# What Makes a Better Binder for O6-methylguanine-DNA Methyltransferase?

The target is O6-methylguanine-DNA methyltransferase from Coxiellaceae, and the binder is a 77-residue miniprotein.

Target sequence: MSDAVCYQATVSTPVGKIGVRTSDDHLLGIDYLYDDSILVKPKTILAKETVEQLLCYFADPEFPFEIPIALGLTPFQETVLNALRTIPVGTTRTYAQLAEQLDTRARPIGNACRKNPIPIIIPCHRVVAATHLGGYSSATKGKLLAVKQWLLQHESASFESNLGEKLKKTK

Starting binder sequence: FKEEFEELLEEMKEEYKRRAKENGGSEKVRREFERRFRRMENLLKLFKMIDDEDSYRILLKQYKDLARFFKKNFLKR

Predicted complex (target, then binder):
Amino acid sequence: MSDAVCYQATVSTPVGKIGVRTSDDHLLGIDYLYDDSILVKPKTILAKETVEQLLCYFADPEFPFEIPIALGLTPFQETVLNALRTIPVGTTRTYAQLAEQLDTRARPIGNACRKNPIPIIIPCHRVVAATHLGGYSSATKGKLLAVKQWLLQHESASFESNLGEKLKKTK
Amino acid sequence: FKEEFEELLEEMKEEYKRRAKENGGSEKVRREFERRFRRMENLLKLFKMIDDEDSYRILLKQYKDLARFFKKNFLKR
Repeated sequence: MSDAVCYQATVSTPVGKIGVRTSDDHLLGIDYLYDDSILVKPKTILAKETVEQLLCYFADPEFPFEIPIALGLTPFQETVLNALRTIPVGTTRTYAQLAEQLDTRARPIGNACRKNPIPIIIPCHRVVAATHLGGYSSATKGKLLAVKQWLLQHESASFESNLGEKLKKTK
Repeated sequence: FKEEFEELLEEMKEEYKRRAKENGGSEKVRREFERRFRRMENLLKLFKMIDDEDSYRILLKQYKDLARFFKKNFLKR
């Protein structure tokens, strides 16, 4: 039994269906769902607000999210995720750049990014490997890599259209 | 309505081409136009994929606000 089973809302988006998990007062999680997942109309005011802001973001990549968030992670992991929120739309950072910024190593940065319970809003997709988008480059993560590429293209990241061609074999 | 939406998008495309050829417009105005045009294209894509009334109402409100702004500031006096 997982926390992802109880969604307060779901919404269809260009990157697939997304599940929204909230408490009464905080956004707790965003999960990518299978396309056959059941639609859940927003059950709370916060879930409805989160859906609205997500749709605003997919309409306008520069939309400034304003939702109270609770992460439930270690202090270090929360520090990393809060640093991600400072990466401007349309730009990226490498794991090494974040590690240098936070006076730590790249592997703990990667681990924290992987534990991000609120993707899109906390922009872990803006963190990339130095030579490739290979930060998600495992066979089991091909769908998530496509989502990452889509989000970066939506935000007009600094990479040109050639990025899609460099990632074609990871589809 | 889809036909109205696509007609407005075409008018926006024509206005974008005209402003690009003038070279006299400020870079800020051109970037603002491009951002709003891209937002309209994104809205069209979202309308095609959503499957619930609440999402439709949210997107329709954003379309109406953006269309009103564009018509007032870029297509109409």

Every structure and every binding effect described here is computed, not measured in a laboratory.

## 1. Mutant M49→R, D51→W, D54→Y

In the starting design, the binder's M49, on helix 2, packs against T13 and P14 of the target. D51, in the loop after that helix, lightly touches the target's S12 and L39, and D54, at the start of helix 3, grazes P42. Up, down or flat: how does this triple mutant affect binding?

Prediction: Down, and by a large margin. The starting design remains the best so far. The model finds no reliable placement for this mutant, so its new contacts cannot be read. One plausible factor is R49, which puts a charge where a greasy side chain sat, but the three mutations are not separated.

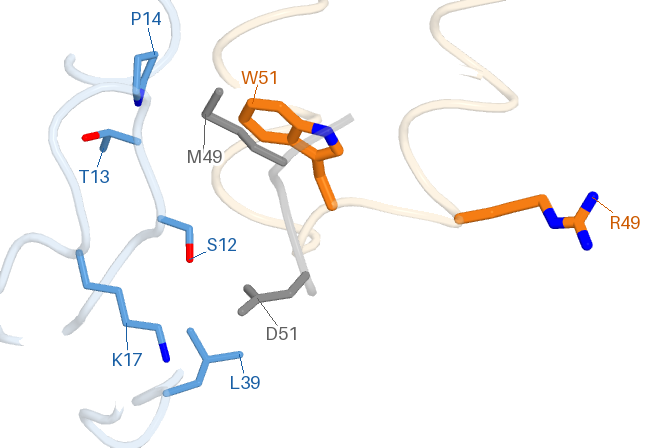
Close-up of M49→R and D51→W, laid onto the earlier design's pose, with old side chains gray, new ones orange, and target residues S12, T13, P14, K17 and L39 blue. In every panel, a dashed line is a polar contact in that particular model; some don't hold up in repeat predictions, and the text doesn't count them.

## 2. Mutant R39→M, M49→I, S55→Q, K61→R

On helix 2, the binder's R39 packs on the target's D60, and M49 on T13 and P14. On helix 3, S55 brushes V11 and L55, while K61 has no steady partner. Real talk: are these four mutations bad news for binding?

Prediction: No, good news: binding improves, and all four mutations carry forward. I49 now reaches the target's S12 as well as T13 and P14. Q55 hydrogen-bonds to the backbone of T10 and packs on V11, V51 and L55. M39 stays on D60, and R61 only grazes E52. The binder also shifts, and its R35 and D52 form salt bridges with the target's D60 and K41. The longer, polar glutamine probably helps, though no single mutation can take the credit.

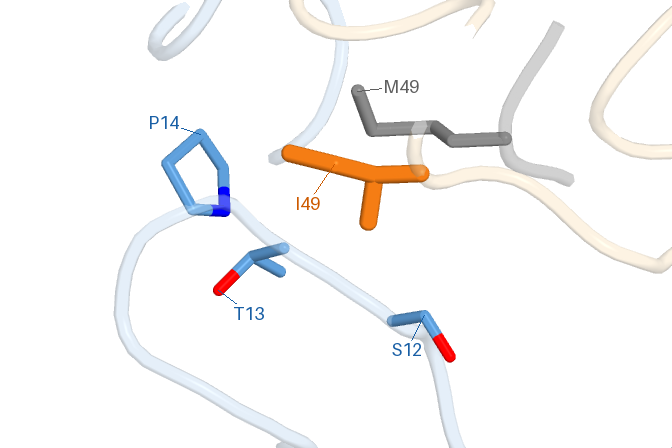
Close-up of M49→I beside target residues S12, T13 and P14.

## 3. Mutant L59→R

The binder's L59, on helix 3, only skims L55 of the target. Is the arginine mutant an improvement over the best design so far?

Prediction: No, it's on par, and L59 stays. R59 lightly touches the target's E52, L55 and C56, and the binder's D51 gains a hydrogen bond to S12. Against that, D52 loses its salt bridge with K41, I58 its packing on E52, and Q62 its packing on C56. These small gains and losses may roughly cancel.

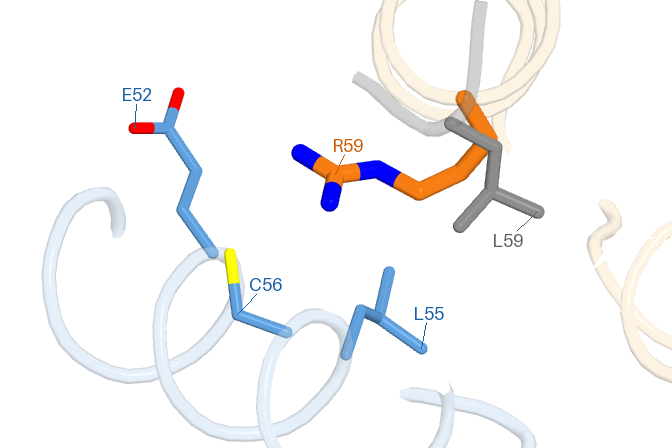
Close-up of L59→R beside target residues E52, L55 and C56.

## 4. Mutant E34→I, I49→T, D51→R, Q55→N

The binder's E34 has no steady contact. I49 packs on the target's S12, T13 and P14, and D51 brushes S12. Q55 hydrogen-bonds to the backbone of T10 and packs on V11, V51 and L55. A supervisor wants this checked: is the mutant a better binder than the best design so far?

Prediction: No, it's a much poorer binder, and none of the four is kept. The model gives no trustworthy pose, so the new contacts stay unknown. Threonine and asparagine are both smaller than the residues they replace, which may cost contact at two busy positions, but the mutations are not tested apart here.

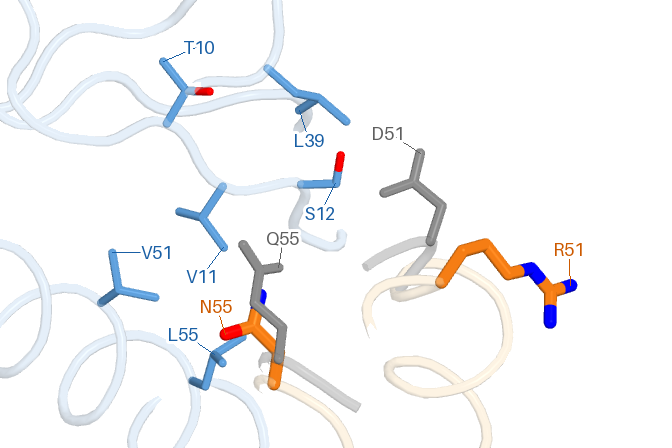
Close-up of Q55→N and D51→R beside target residues T10, V11, S12, L39, V51 and L55.

## 5. Mutant K17→P

K17, on the binder's helix 1, makes only glancing contact with the target's L163 and L167. Proline usually disturbs a helix. Up, down or flat?

Prediction: Flat. K17 stays in the best design so far. P17 has no steady contact with the target, which suggests that the lysine's light touches contribute little to predicted binding.

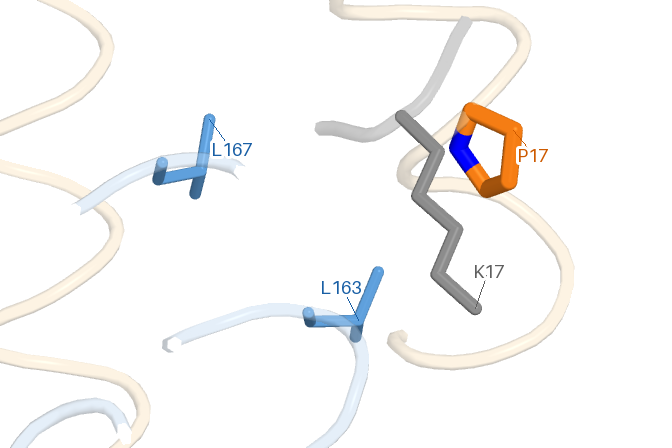
Close-up of K17→P beside target residues L163 and L167.

## 6. Mutant I49→K

This single mutation returns to helix 2, where the binder's I49 packs on S12, T13 and P14 of the target. Real talk: is lysine here bad news for binding?

Prediction: Yes, binding suffers badly, and I49 stays. No dependable pose emerges, so the lysine's contacts cannot be described. Because this mutation stands alone, the loss belongs to it. The likely reason is that a charged side chain is a poor substitute for a greasy one at this spot.

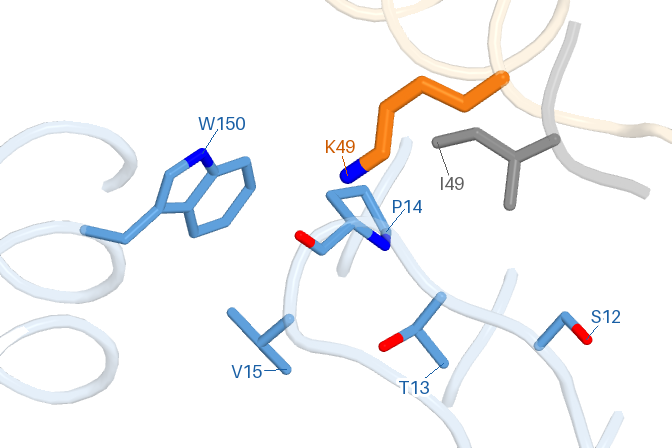
Close-up of I49→K, laid onto the earlier design's pose, beside target residues S12, T13, P14, V15 and W150.

## 7. Mutant R31→E, R35→E, L46→V, Q62→R

Two binder arginines on helix 2 face target acids: R31 pairs with E62, and R35 with D60 and E62. L46 packs on P14, F58 and A59, and helix 3's Q62 on C56. Is this mutant an improvement?

Prediction: No, it's a long step backward, and the best design so far is unchanged. The model cannot place the mutant with confidence. Swapping two positive charges for negative ones opposite target acids should replace attraction with repulsion, a likely contributor, although L46→V and Q62→R may also matter.

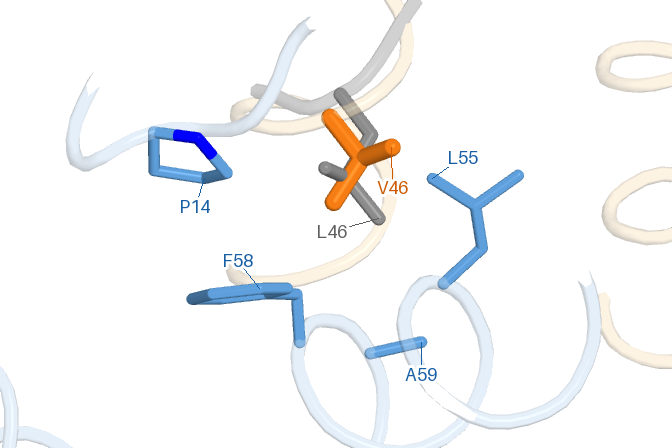
Close-up of L46→V beside target residues P14, L55, F58 and A59.

## 8. Mutant R35→Y

Now R35 changes alone. It forms salt bridges with the target's D60 and E62 and packs on E62. Is the tyrosine mutant a better binder than the best design so far, as a careful supervisor might ask?

Prediction: No, it's a poorer binder, so R35 remains. Y35 hydrogen-bonds to D60 and packs on it, but E62 loses its partner, and the binder's Q55 no longer packs on V51. Tyrosine carries no positive charge, so it probably cannot replace arginine's attraction to two acids.

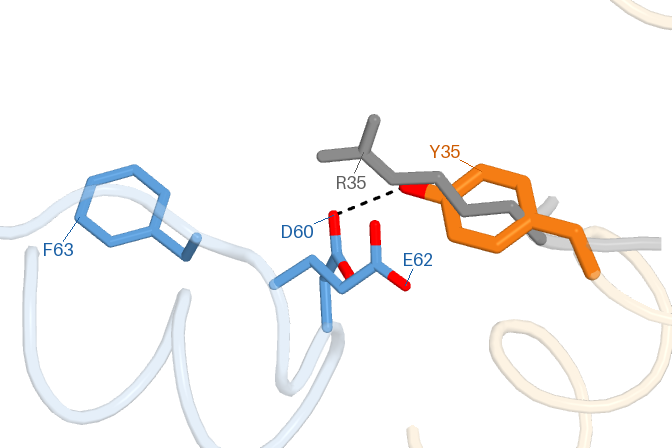
Close-up of R35→Y beside target residues D60, E62 and F63.

## 9. Mutant E34→K, F37→Y, L46→I, I49→F

All four positions lie on the binder's helix 2. E34 has no steady contact, and F37 packs on the target's F159. L46 packs on P14, F58 and A59, and I49 on S12, T13 and P14. Up, down or flat?

Prediction: Down, by a large margin; all four mutations are dropped. Y37 loses F159, I46 loses F58, and F49 loses S12, while K34 still finds no partner. The binder shifts, and salt bridges from R35 to E62 and from D52 to K41 disappear, as does Q55's packing on V51. The changed side-chain shapes may fit this surface less well, but the group hides which matters most.

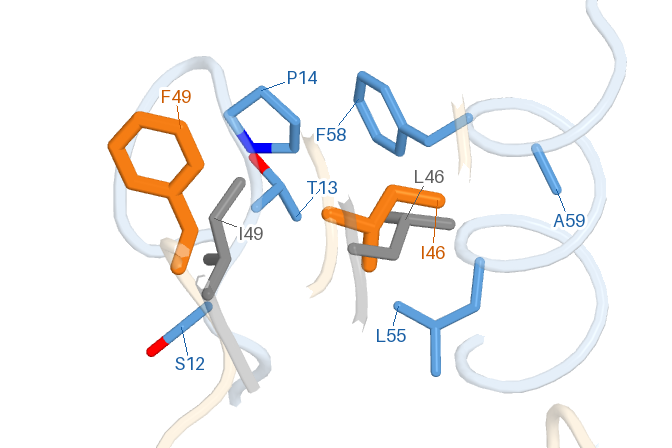
Close-up of L46→I and I49→F beside target residues S12, T13, P14, L55, F58 and A59.

## 10. Mutant K76→G

K76 lies in the loop at the binder's tail end and has no steady contact with the target. Real talk: is trading it for glycine bad news?

Prediction: No, good news: binding improves, and G76 joins the best design so far. The glycine makes no steady contact either, so the contacts do not explain the gain.

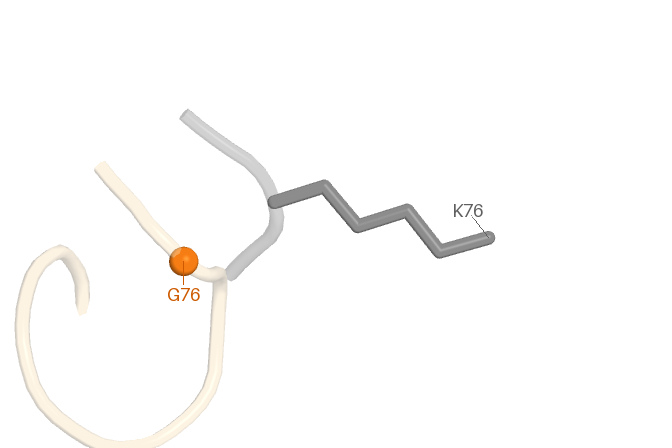
Close-up of K76→G, with the old binder laid onto the new pose and no target residue close enough to draw.

## 11. Mutant F37→M, I49→T, D52→W, Q62→F

The binder's F37 packs on the target's L163, and I49 on S12, T13 and P14. D52, in the loop, packs on L39 and pairs with K41, while Q62 packs on C56. Is this mutant an improvement?

Prediction: No, it's on par, and the mutations are not adopted. The binder sits differently. M37 and T49 have no steady contact, F62 keeps C56, and W52 packs on V11, P42, V51 and L55. The large aromatic tryptophan may make up for contacts lost elsewhere.

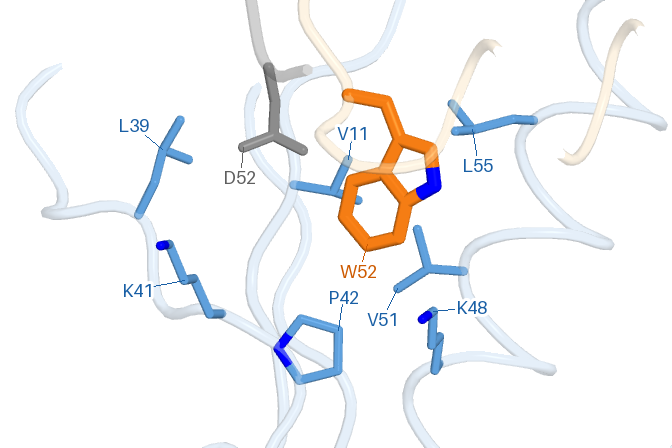
Close-up of D52→W beside target residues V11, L39, K41, P42, K48, V51 and L55.

## 12. Mutant L43→V, I58→H, R61→K

The binder's L43, on helix 2, packs on the target's A59. On helix 3, I58 packs on E52 and L55, and R61 grazes E52. For the supervisor's checklist: is this a better binder?

Prediction: No, it's a far poorer one, and the best design so far stands. V43 barely reaches A59, H58 keeps E52 but loses L55, and K61 has no steady contact. A smaller valine and a more polar histidine probably both weaken greasy packing, though their shares are unknown.

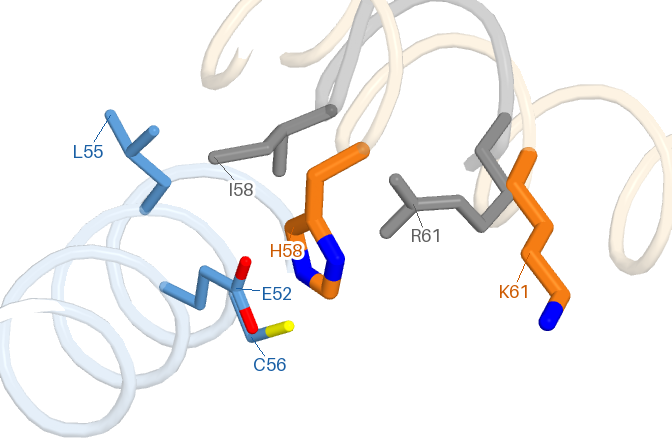
Close-up of I58→H and R61→K beside target residues E52, L55 and C56.

## 13. Mutant R31→G, L46→M, L59→V, R61→A

The binder's R31 now has no steady contact. L46 packs on the target's P14, F58 and A59, L59 skims L55, and R61 grazes E52. Up, down or flat?

Prediction: Down. The four original residues stay. M46 keeps all three of its neighbors, while G31, V59 and A61 make no steady contact. Q55 gains a hydrogen bond to the backbone of S12, but I49 stops packing on that residue. These modest changes do not clearly explain the drop.

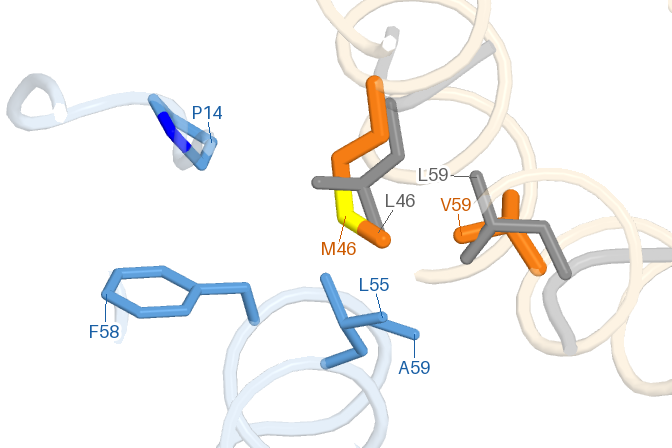
Close-up of L46→M and L59→V beside target residues P14, L55, F58 and A59.

## 14. Mutant M12→Y, E34→K, F37→V, D65→E

The binder's M12 and D65 have no steady contact. E34 brushes the target's S161, and F37 packs on L163. Real talk: bad news for binding?

Prediction: Yes, binding suffers, and the mutations are set aside. K34 gains a salt bridge with the target's E160, but V37 loses L163; Y12 and E65 remain without contact. Valine is smaller than phenylalanine, so lost packing may outweigh the new charge pair.

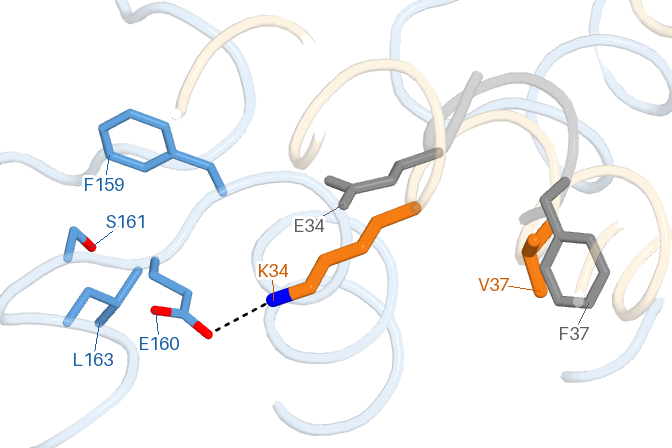
Close-up of E34→K and F37→V beside target residues F159, E160, S161 and L163.

## 15. Mutant Q55→Y

The binder's Q55, on helix 3, packs on V11 and L55 of the target. Is tyrosine an improvement here?

Prediction: No, it's a large step backward, and Q55 stays. Y55 hydrogen-bonds to the backbone of S12 and still packs on L55, but V11 is lost. The binder shifts: R35 stops packing on E62, and I49 on S12 and T13. The bulkier ring probably forces this costly adjustment.

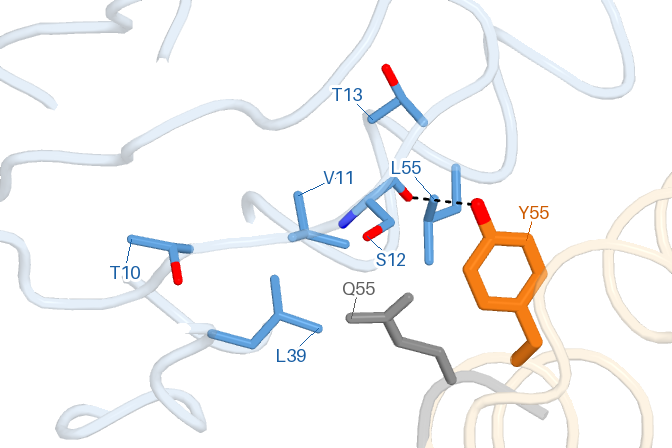
Close-up of Q55→Y beside target residues T10, V11, S12, T13, L39 and L55.

## 16. Mutant R38→Y, I50→V, Q62→L

The binder's R38, on helix 2, packs on the target's A157. I50, in the loop, has no steady contact, and Q62 packs on C56. Would a supervisor be right to call this the better binder?

Prediction: Yes, it's the better binder, and all three mutations are kept. Y38 packs on P61, H154 and A157 and hydrogen-bonds to H154. V50 lightly touches L55, and L62 stays on C56. Tyrosine offers both an aromatic ring and a polar group, which plausibly suits this mixed patch, but the mutations arrive together.

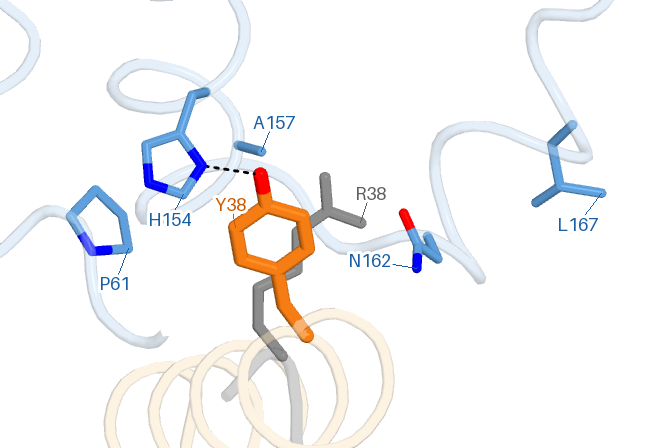
Close-up of R38→Y beside target residues P61, H154, A157, N162 and L167.

## The overall best design

Mutant 16 is the overall best, predicted to bind far better than the starting design. It carries R38→Y, R39→M, M49→I, I50→V, S55→Q, K61→R, Q62→L and K76→G.

Final binder sequence: FKEEFEELLEEMKEEYKRRAKENGGSEKVRREFERRFYMMENLLKLFKIVDDEDQYRILLRLYKDLARFFKKNFLGR

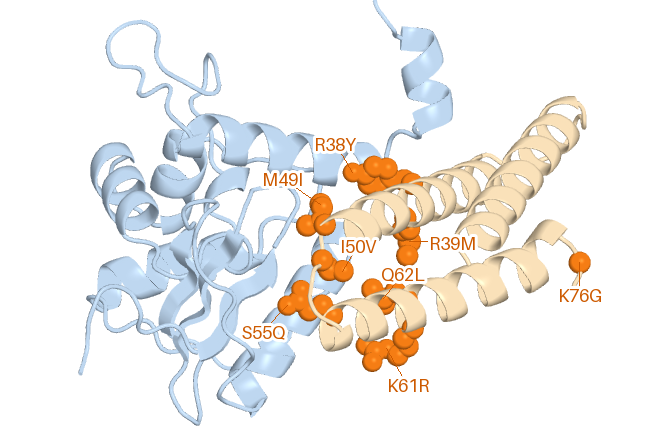
The whole final complex, with the target pale blue, the binder pale orange, and the side chains that differ from the start shown as orange spheres.

## What this target wants from a binder

The predictions favor a greasy center on the binder's helix 2. Position 49 suits isoleucine, against the target's S12, T13 and P14; lysine alone is very costly there, while threonine appears in both a losing group and a neutral one. Leucine at 46 and 43 serves P14, F58 and A59, though its replacements are tested only in groups.

Position 35 wants a positive charge facing D60 and E62: even tyrosine, tested alone, does worse. Tyrosine looks promising at 38, beside P61, H154 and A157. On helix 3, glutamine suits position 55, where tyrosine alone is poor, and isoleucine at 58 packs on E52 and L55. Leucine at 62 is compatible with C56.

Avoid placing acids opposite the target's acids, or bulk where the fit is close. Positions 17 and 59 tolerate the single changes tried, and the benefit of glycine at 76 remains unexplained.